# Redesigning a minibinder against a Glycomyces restriction endonuclease

The target was a restriction endonuclease from Glycomyces.

Target sequence: MFEFPIRLIPGVGIDGAHFGEPRSAHRESLGDFDSFTRGNPEVLVDIYVPSMVTLEYDDNDNLKYLQIANNQAQVYWEDVQLSDEPVEQVRAAMRARGHEPVTVVNVDFYPELGLRLGVEWTDLGGPNEDREGELVREISLIQEETELAELQRKIREMGA

Starting binder sequence: MTELEKKLVKLFEEFKENLDDYEKREELYKKISRTFDKILKEAKNKKEVSPTLIKLAKQFLYIRAKYGNKQ

This is the structural model for those sequences.
Amino acid sequence: MFEFPIRLIPGVGIDGAHFGEPRSAHRESLGDFDSFTRGNPEVLVDIYVPSMVTLEYDDNDNLKYLQIANNQAQVYWEDVQLSDEPVEQVRAAMRARGHEPVTVVNVDFYPELGLRLGVEWTDLGGPNEDREGELVREISLIQEETELAELQRKIREMGA
Amino acid sequence: MTELEKKLVKLFEEFKENLDDYEKREELYKKISRTFDKILKEAKNKKEVSPTLIKLAKQFLYIRAKYGNKQ
């Protein structure tokens, strides 16, 4: 089972789920899971509880993409806590380390890391106050070679 | 089930009934997310993970994964 804190390692994945590993190995080792389809074309996504880590696999059934949607998780890249933090605080920390995001709607993309940060607004004020404002709530990692290769291909197609 | 868990179940039902009303769906998603945050915070404080929490977490993550942010 996945245990927090989780450390993202660009190009590699996370403890217990490395890019290129087969779905069957994760289902055997990571405890309780369920599955659903999403996207167009639809792909089969495995979700591991209670961590709320989702894993997606390529056409050879090997790990390609992971997402952490647990709002109360401790998720790090290097020494930067990403999860449930104010997005501007995360942006500042990433910029201090030389990484500028590309923002589309409410997602920050760091393609050189294969990292995507989904942002949600929250208003959890009052006696159970926690964080308020635009917070990082979804964290995704994809192998950066894949993301860079797609960008390079797109650039070549535009220039040809 | 706790009162927060009952509230979340009702919100899931409303969400599924309003998939075609984009504005209403977004409003319900925000309420769902907020309510789930409170449930998780309580479970973390009690260090308890119940079968009910697991079921609700799967339902919420399904909604977030299918209808939430995706590139």

All structures and binding outcomes below were computed predictions, not measurements.

## 1. R64→L, K70→R, Q71→N

Binder R64, in helix 3, formed a salt bridge with target E120 and hydrogen bonds to target N71 and the backbone of A69 and R137. In the binder's tail, K70 lay near target R38, and Q71 grazed target R116.

The design scored below the start, which remained the running best. It had no reliable modelled placement, perhaps because leucine could not supply arginine's polar contacts.

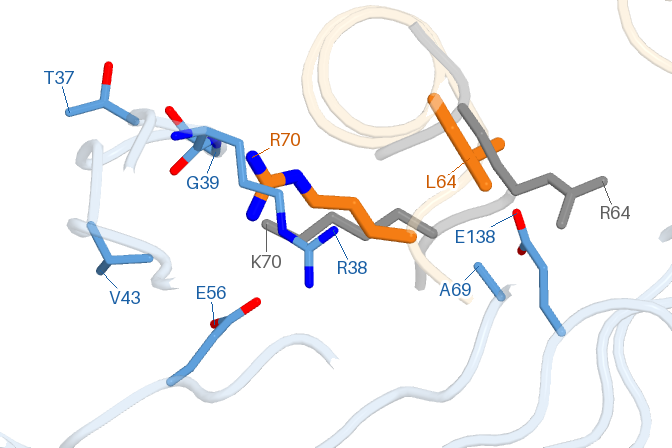
K70→R and R64→L overlaid on the earlier pose, with old side chains gray, new ones orange, and target residues including R38, A69 and E138 blue. The close-ups each come from a single predicted structure, whose polar contacts are dashed; some don't hold up in repeat predictions, and the text doesn't count them.

## 2. R34→S, V49→A, L61→A

Binder R34, in helix 2, paired with target D123 and packed against L124. The binder's loop residue V49 brushed target P50, while its L61, in helix 3, rested on target I47 and M52.

Predicted binding was worse than for the start, and the binder's position became uncertain. Shortening these side chains probably sacrificed both a salt bridge and hydrophobic packing.

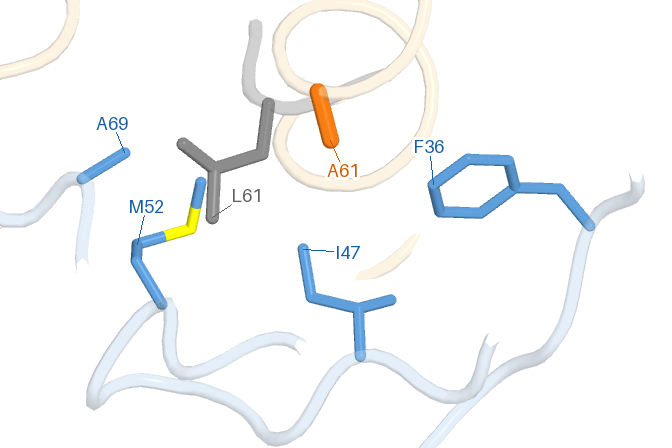
L61→A beside target F36, I47, M52 and A69.

## 3. D37→Y

In helix 2, binder D37 hydrogen-bonded to target N71 and formed a salt bridge with target R137.

This single replacement was predicted to be damaging. No dependable complex emerged, but a bulky, neutral ring was presumably a poor substitute for a small carboxylate facing arginine.

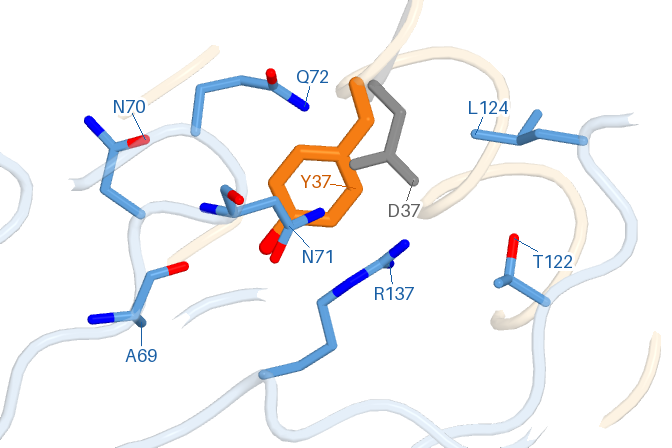
D37→Y overlaid on the earlier pose, near target N71, L124 and R137.

## 4. R34→N, K58→Y, Y62→M

Binder R34 and K58 formed salt bridges with target D123 and D34, respectively. One turn beyond K58 in helix 3, binder Y62 lay against target F36.

By the model, this design was less likely to bind than the start. Its placement was unresolved, possibly reflecting the removal of positive charges opposite acidic residues.

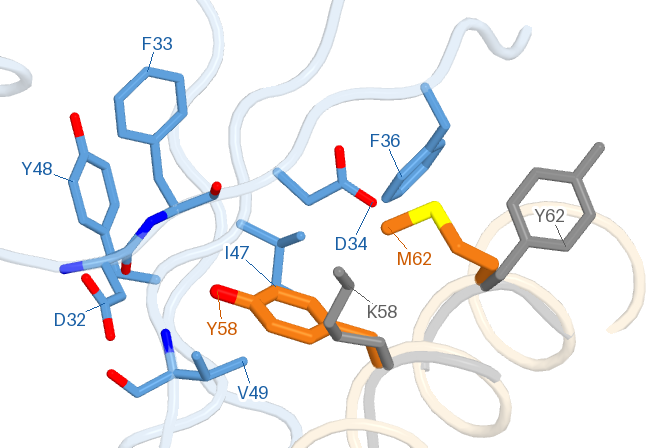
K58→Y and Y62→M overlaid on the earlier pose, near target D32, D34 and F36.

## 5. S33→A, R34→K

Binder S33 hydrogen-bonded to target E120, and its helix 2 neighbor R34 paired with target D123.

The design scored below the start and could not be placed with confidence. Keeping the charge was insufficient, perhaps because of lysine's shorter reach or the missing serine hydroxyl.

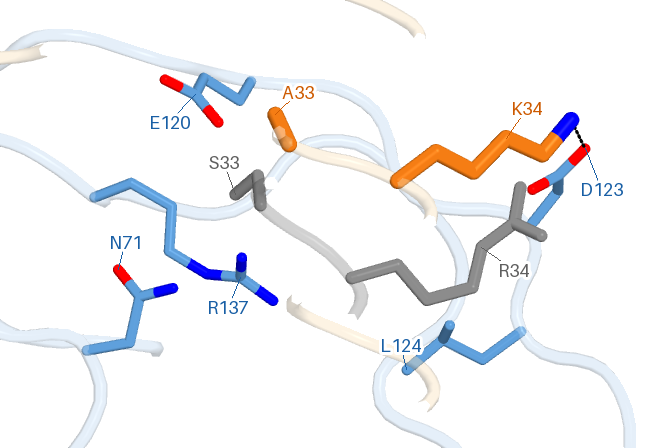
R34→K and S33→A beside target E120, D123 and L124.

## 6. F60→Y

Binder F60, in helix 3, had no consistent contact with the target.

The replacement was predicted to be advantageous, and this design became the running best. Y60 only grazed target N71. Elsewhere, binder Y29 stopped packing against target E120, and binder R64 no longer showed a close like-charge approach to target R137. Reduced repulsion may have helped, since the tyrosine's own contact explained little.

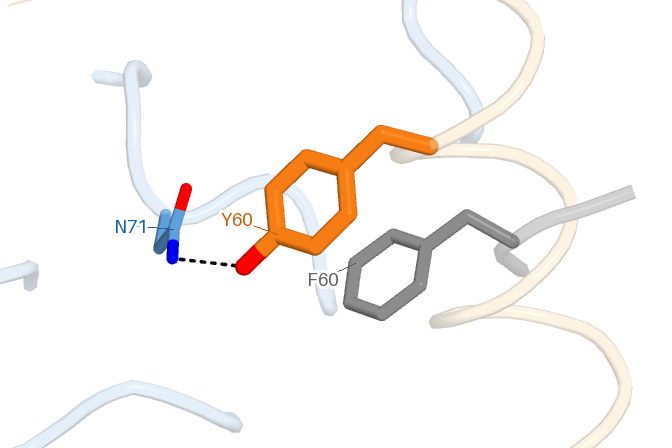
F60→Y beside target N71.

## 7. L40→M, K41→E, A65→L

In the running best, binder L40 in helix 2 lightly touched target Q72. Neither binder K41 nor A65, in helix 3, had a steady partner.

This design scored far below the running best and lacked a trustworthy pose. Leucine may have crowded the interface, or the charge reversal may have been unfavorable; the contacts did not settle which.

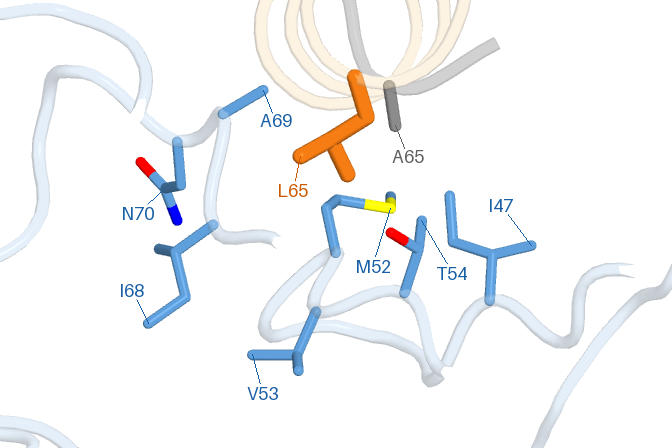
A65→L overlaid on the earlier pose, near target I47, M52 and T54.

## 8. Y62→K, N69→Y, K70→R

Binder Y62 and K70 now lacked steady contacts, while N69, in the tail, skimmed target N106 and E138.

The design was predicted to bind better, and all three replacements were carried forward. In a shifted pose, K62 packed against target F36, and Y69 against target N106, V107 and E120. Binder R70 hydrogen-bonded to target Y65, although it approached the positive target residues R38 and R116. Broader packing by the aromatic ring plausibly contributed, but no replacement was tested alone.

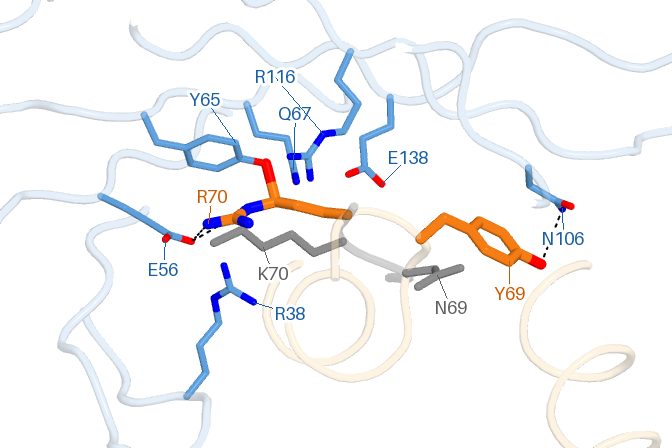
K70→R and N69→Y among target R38, Y65, N106 and R116.

## 9. R34→F, R70→N, Q71→E

Binder R34 still paired with target D123. Binder R70 hydrogen-bonded to target Y65, and Q71 brushed target R116 and K154.

The combination was predicted to be damaging and was dropped. F34 packed against target E129 and D130, N70 grazed target V105 and N106, and E71 gained a salt bridge with target R116. These contacts apparently did not repay the losses, which included binder Y60's packing against target M52.

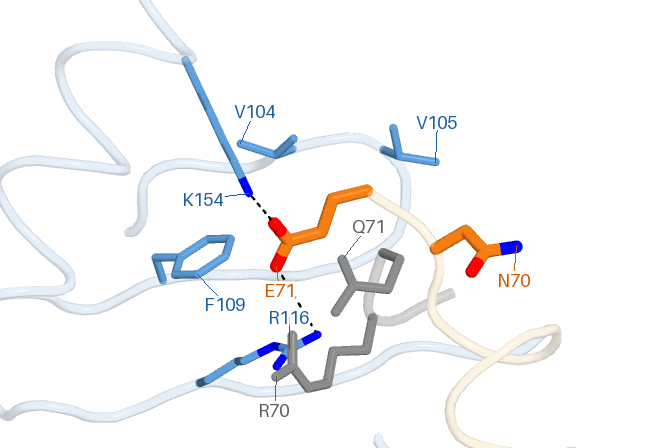
R70→N and Q71→E near target V105, R116 and K154, with the old binder overlaid on the new pose.

## 10. L40→M, A65→N

Binder L40 rested against target Q72. Binder A65 touched target F36 and hydrogen-bonded through its backbone to target R38.

This design scored above the running best and succeeded it. M40 made only glancing contacts, whereas N65 packed against target F36 and R38 and hydrogen-bonded to target R38, T54 and Q67. A compact amide seemed to suit this partly polar strand surface, though its effect was not separated from methionine's.

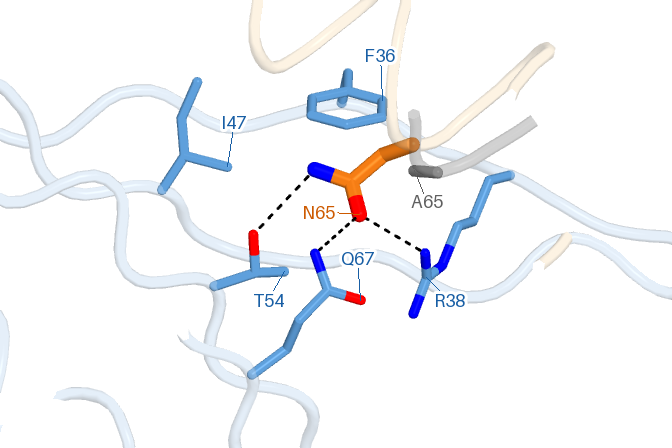
A65→N among target F36, R38, T54 and Q67.

## 11. K16→D, N45→K, R64→H

Binder K16, in helix 1, and N45, in helix 2, had no persistent target contacts. Binder R64 formed salt bridges with target E120 and E138 and packed against target A69.

The model judged the design more likely to bind, making it the running best. H64 still touched target A69 and hydrogen-bonded to E138, while binder D16 and K45 remained without partners. Binder K41 gained a salt bridge with target D130. Arginine's salt bridges thus appeared dispensable here, although the source of the gain was unclear.

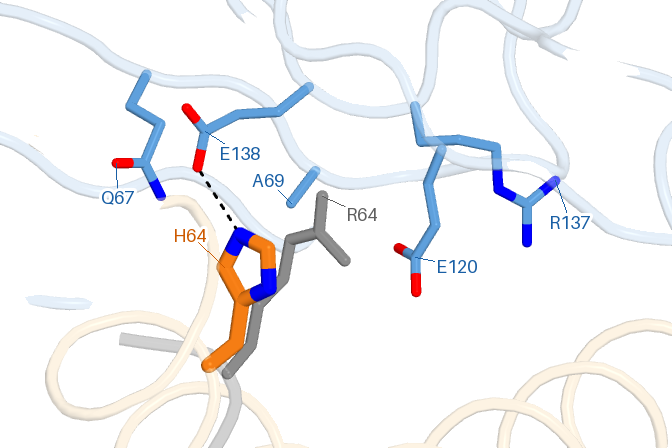
R64→H beside target A69, E120 and E138.

## 12. K58→E, K62→S, R70→S

Binder K58 and K62 formed salt bridges with target D32 and D34, respectively, and both lay against target I47. Binder R70 only skimmed target R116.

Predicted binding was far worse, with no convincing placement. The likeliest cause was the removal of both lysines from an acidic patch, compounded by a repelling glutamate.

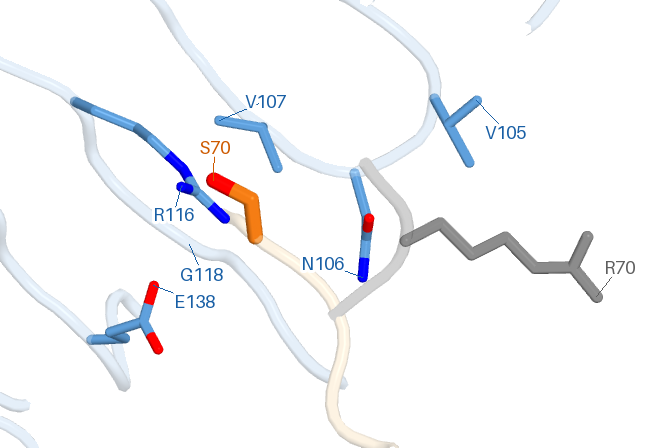
R70→S overlaid on the earlier pose, near target N106, R116 and E138.

## 13. I54→Y, L61→V

Along helix 3, binder I54 contacted target V49 and P50, and binder L61 contacted target I47 and M52.

The design scored far below the running best, and the model found no secure pose. Enlarging one side chain while shortening the other may have spoiled the fit to this hydrophobic patch.

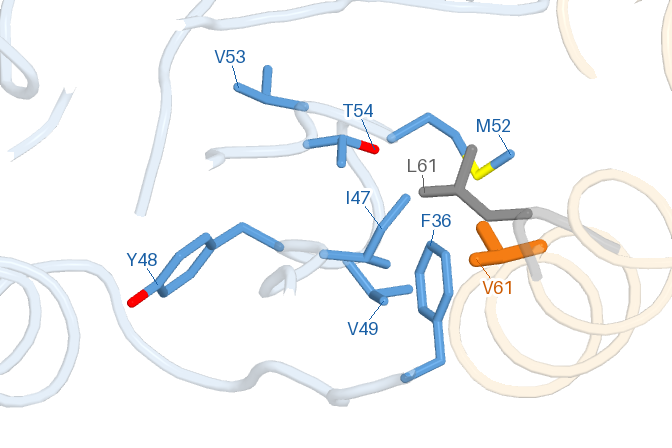
L61→V beside target I47, V49 and M52.

## 14. Y29→A, L61→F, N65→Q

Binder Y29, in helix 2, had no steady contact. Binder L61 sat on target I47 and M52, and N65 hydrogen-bonded to target R38, T54 and Q67.

Together the replacements were predicted to be severely damaging. The complex was poorly defined, perhaps because two larger side chains kept helix 3 from seating closely.

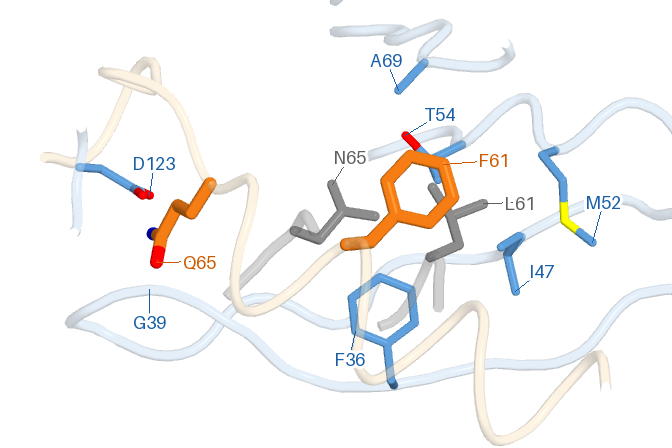
L61→F and N65→Q near target F36, I47, M52 and T54.

## 15. N65→F, Q71→N

Binder N65 combined its hydrogen bonds with packing against target F36, R38 and T54. The binder's terminal Q71 had no regular partner.

By the model, this design was far less likely to bind. F65 packed against the same site and target V45, but without hydrogen bonds, and binder K62, H64 and K66 lost packing contacts. The large ring probably disturbed its neighbors.

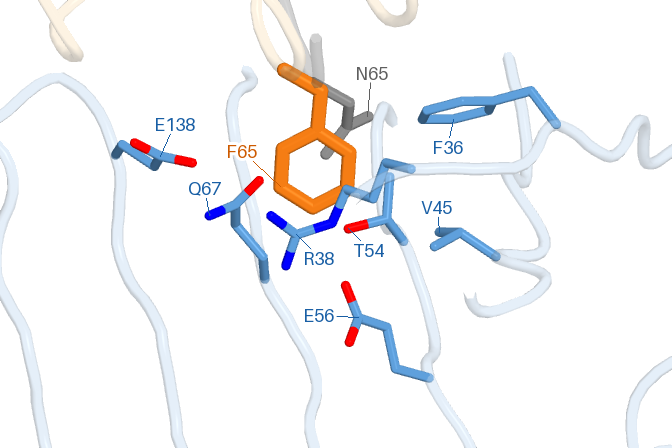
N65→F among target F36, R38, V45, T54 and Q67.

## 16. V49→M, N65→V, Q71→N

Binder V49 lay against target P50, N65 bonded to target R38, T54 and Q67, and binder Q71 was unengaged.

The replacements were predicted to be tolerated, scoring about level with the running best, which was retained. M49 kept the contact with target P50. V65 preserved the packing and made a backbone hydrogen bond to target R38. Since design 15 also carried Q71→N, compact size at position 65 seemed more important than side-chain hydrogen bonds, though M49 might have compensated.

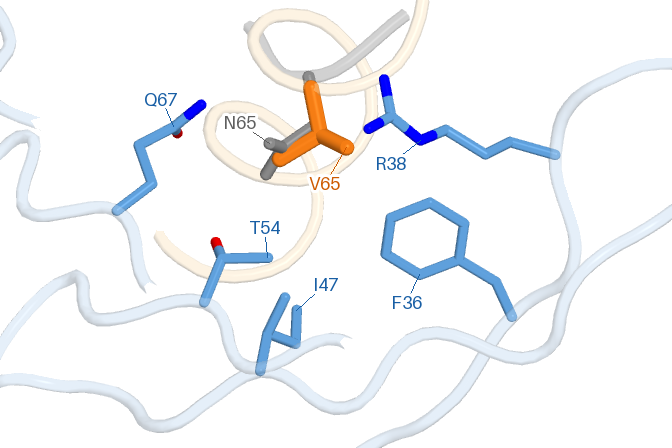
N65→V among target F36, R38, T54 and Q67.

## 17. L61→I

Binder L61 packed against target I47 and M52, and its replacement was an isomer.

The design was predicted to bind far worse and had no reliable pose. With size and hydrophobicity nearly unchanged, the likely cause was shape: isoleucine branches closer to the backbone.

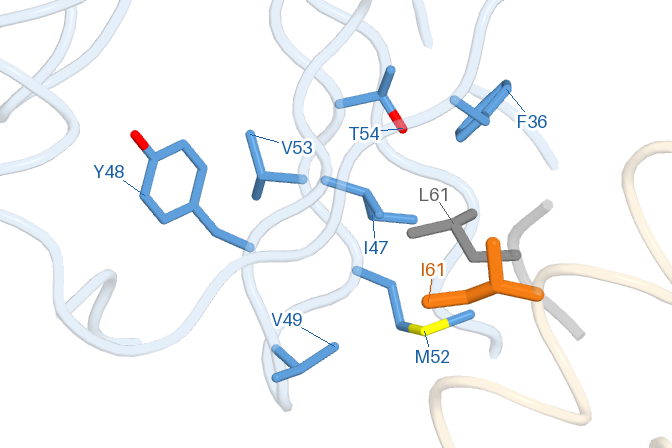
L61→I beside target F36, I47 and M52.

## What the predictions favored

Design 11 was the overall best, scoring far above the start with a confidently modelled interface. It carried K16→D, L40→M, N45→K, F60→Y, Y62→K, R64→H, A65→N, N69→Y and K70→R.

Final binder sequence: MTELEKKLVKLFEEFDENLDDYEKREELYKKISRTFDKIMKEAKKKKEVSPTLIKLAKQYLKIHNKYGYRQ

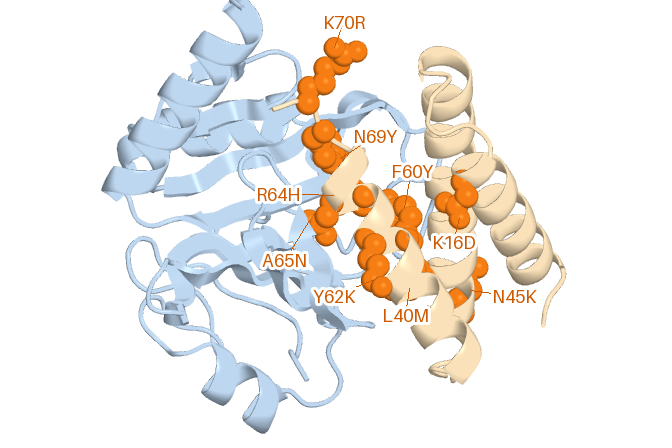
The final complex, with the target pale blue, the binder pale orange, and side chains differing from the start as orange spheres.

The predictions favored a closely fitted helix 3, with leucine at binder position 61 against target I47 and M52, supported by binder I54 and Y60. Position 65 suited a compact residue, asparagine or valine. Binder lysines 58 and 62 complemented target D32 and D34, while binder H64 and Y69 engaged the surface around target E138 and E120. On helix 2, binder R34, D37 and K41 supplied opposite charges for target D123, R137 and D130.

Only the preferences for binder D37, Y60 and L61 rested on single replacements; the others were inferred from combinations. The predictions argued against reshaping L61, placing a larger side chain at position 65, or removing or reversing the charges at binder positions 34, 37, 41, 58 and 62.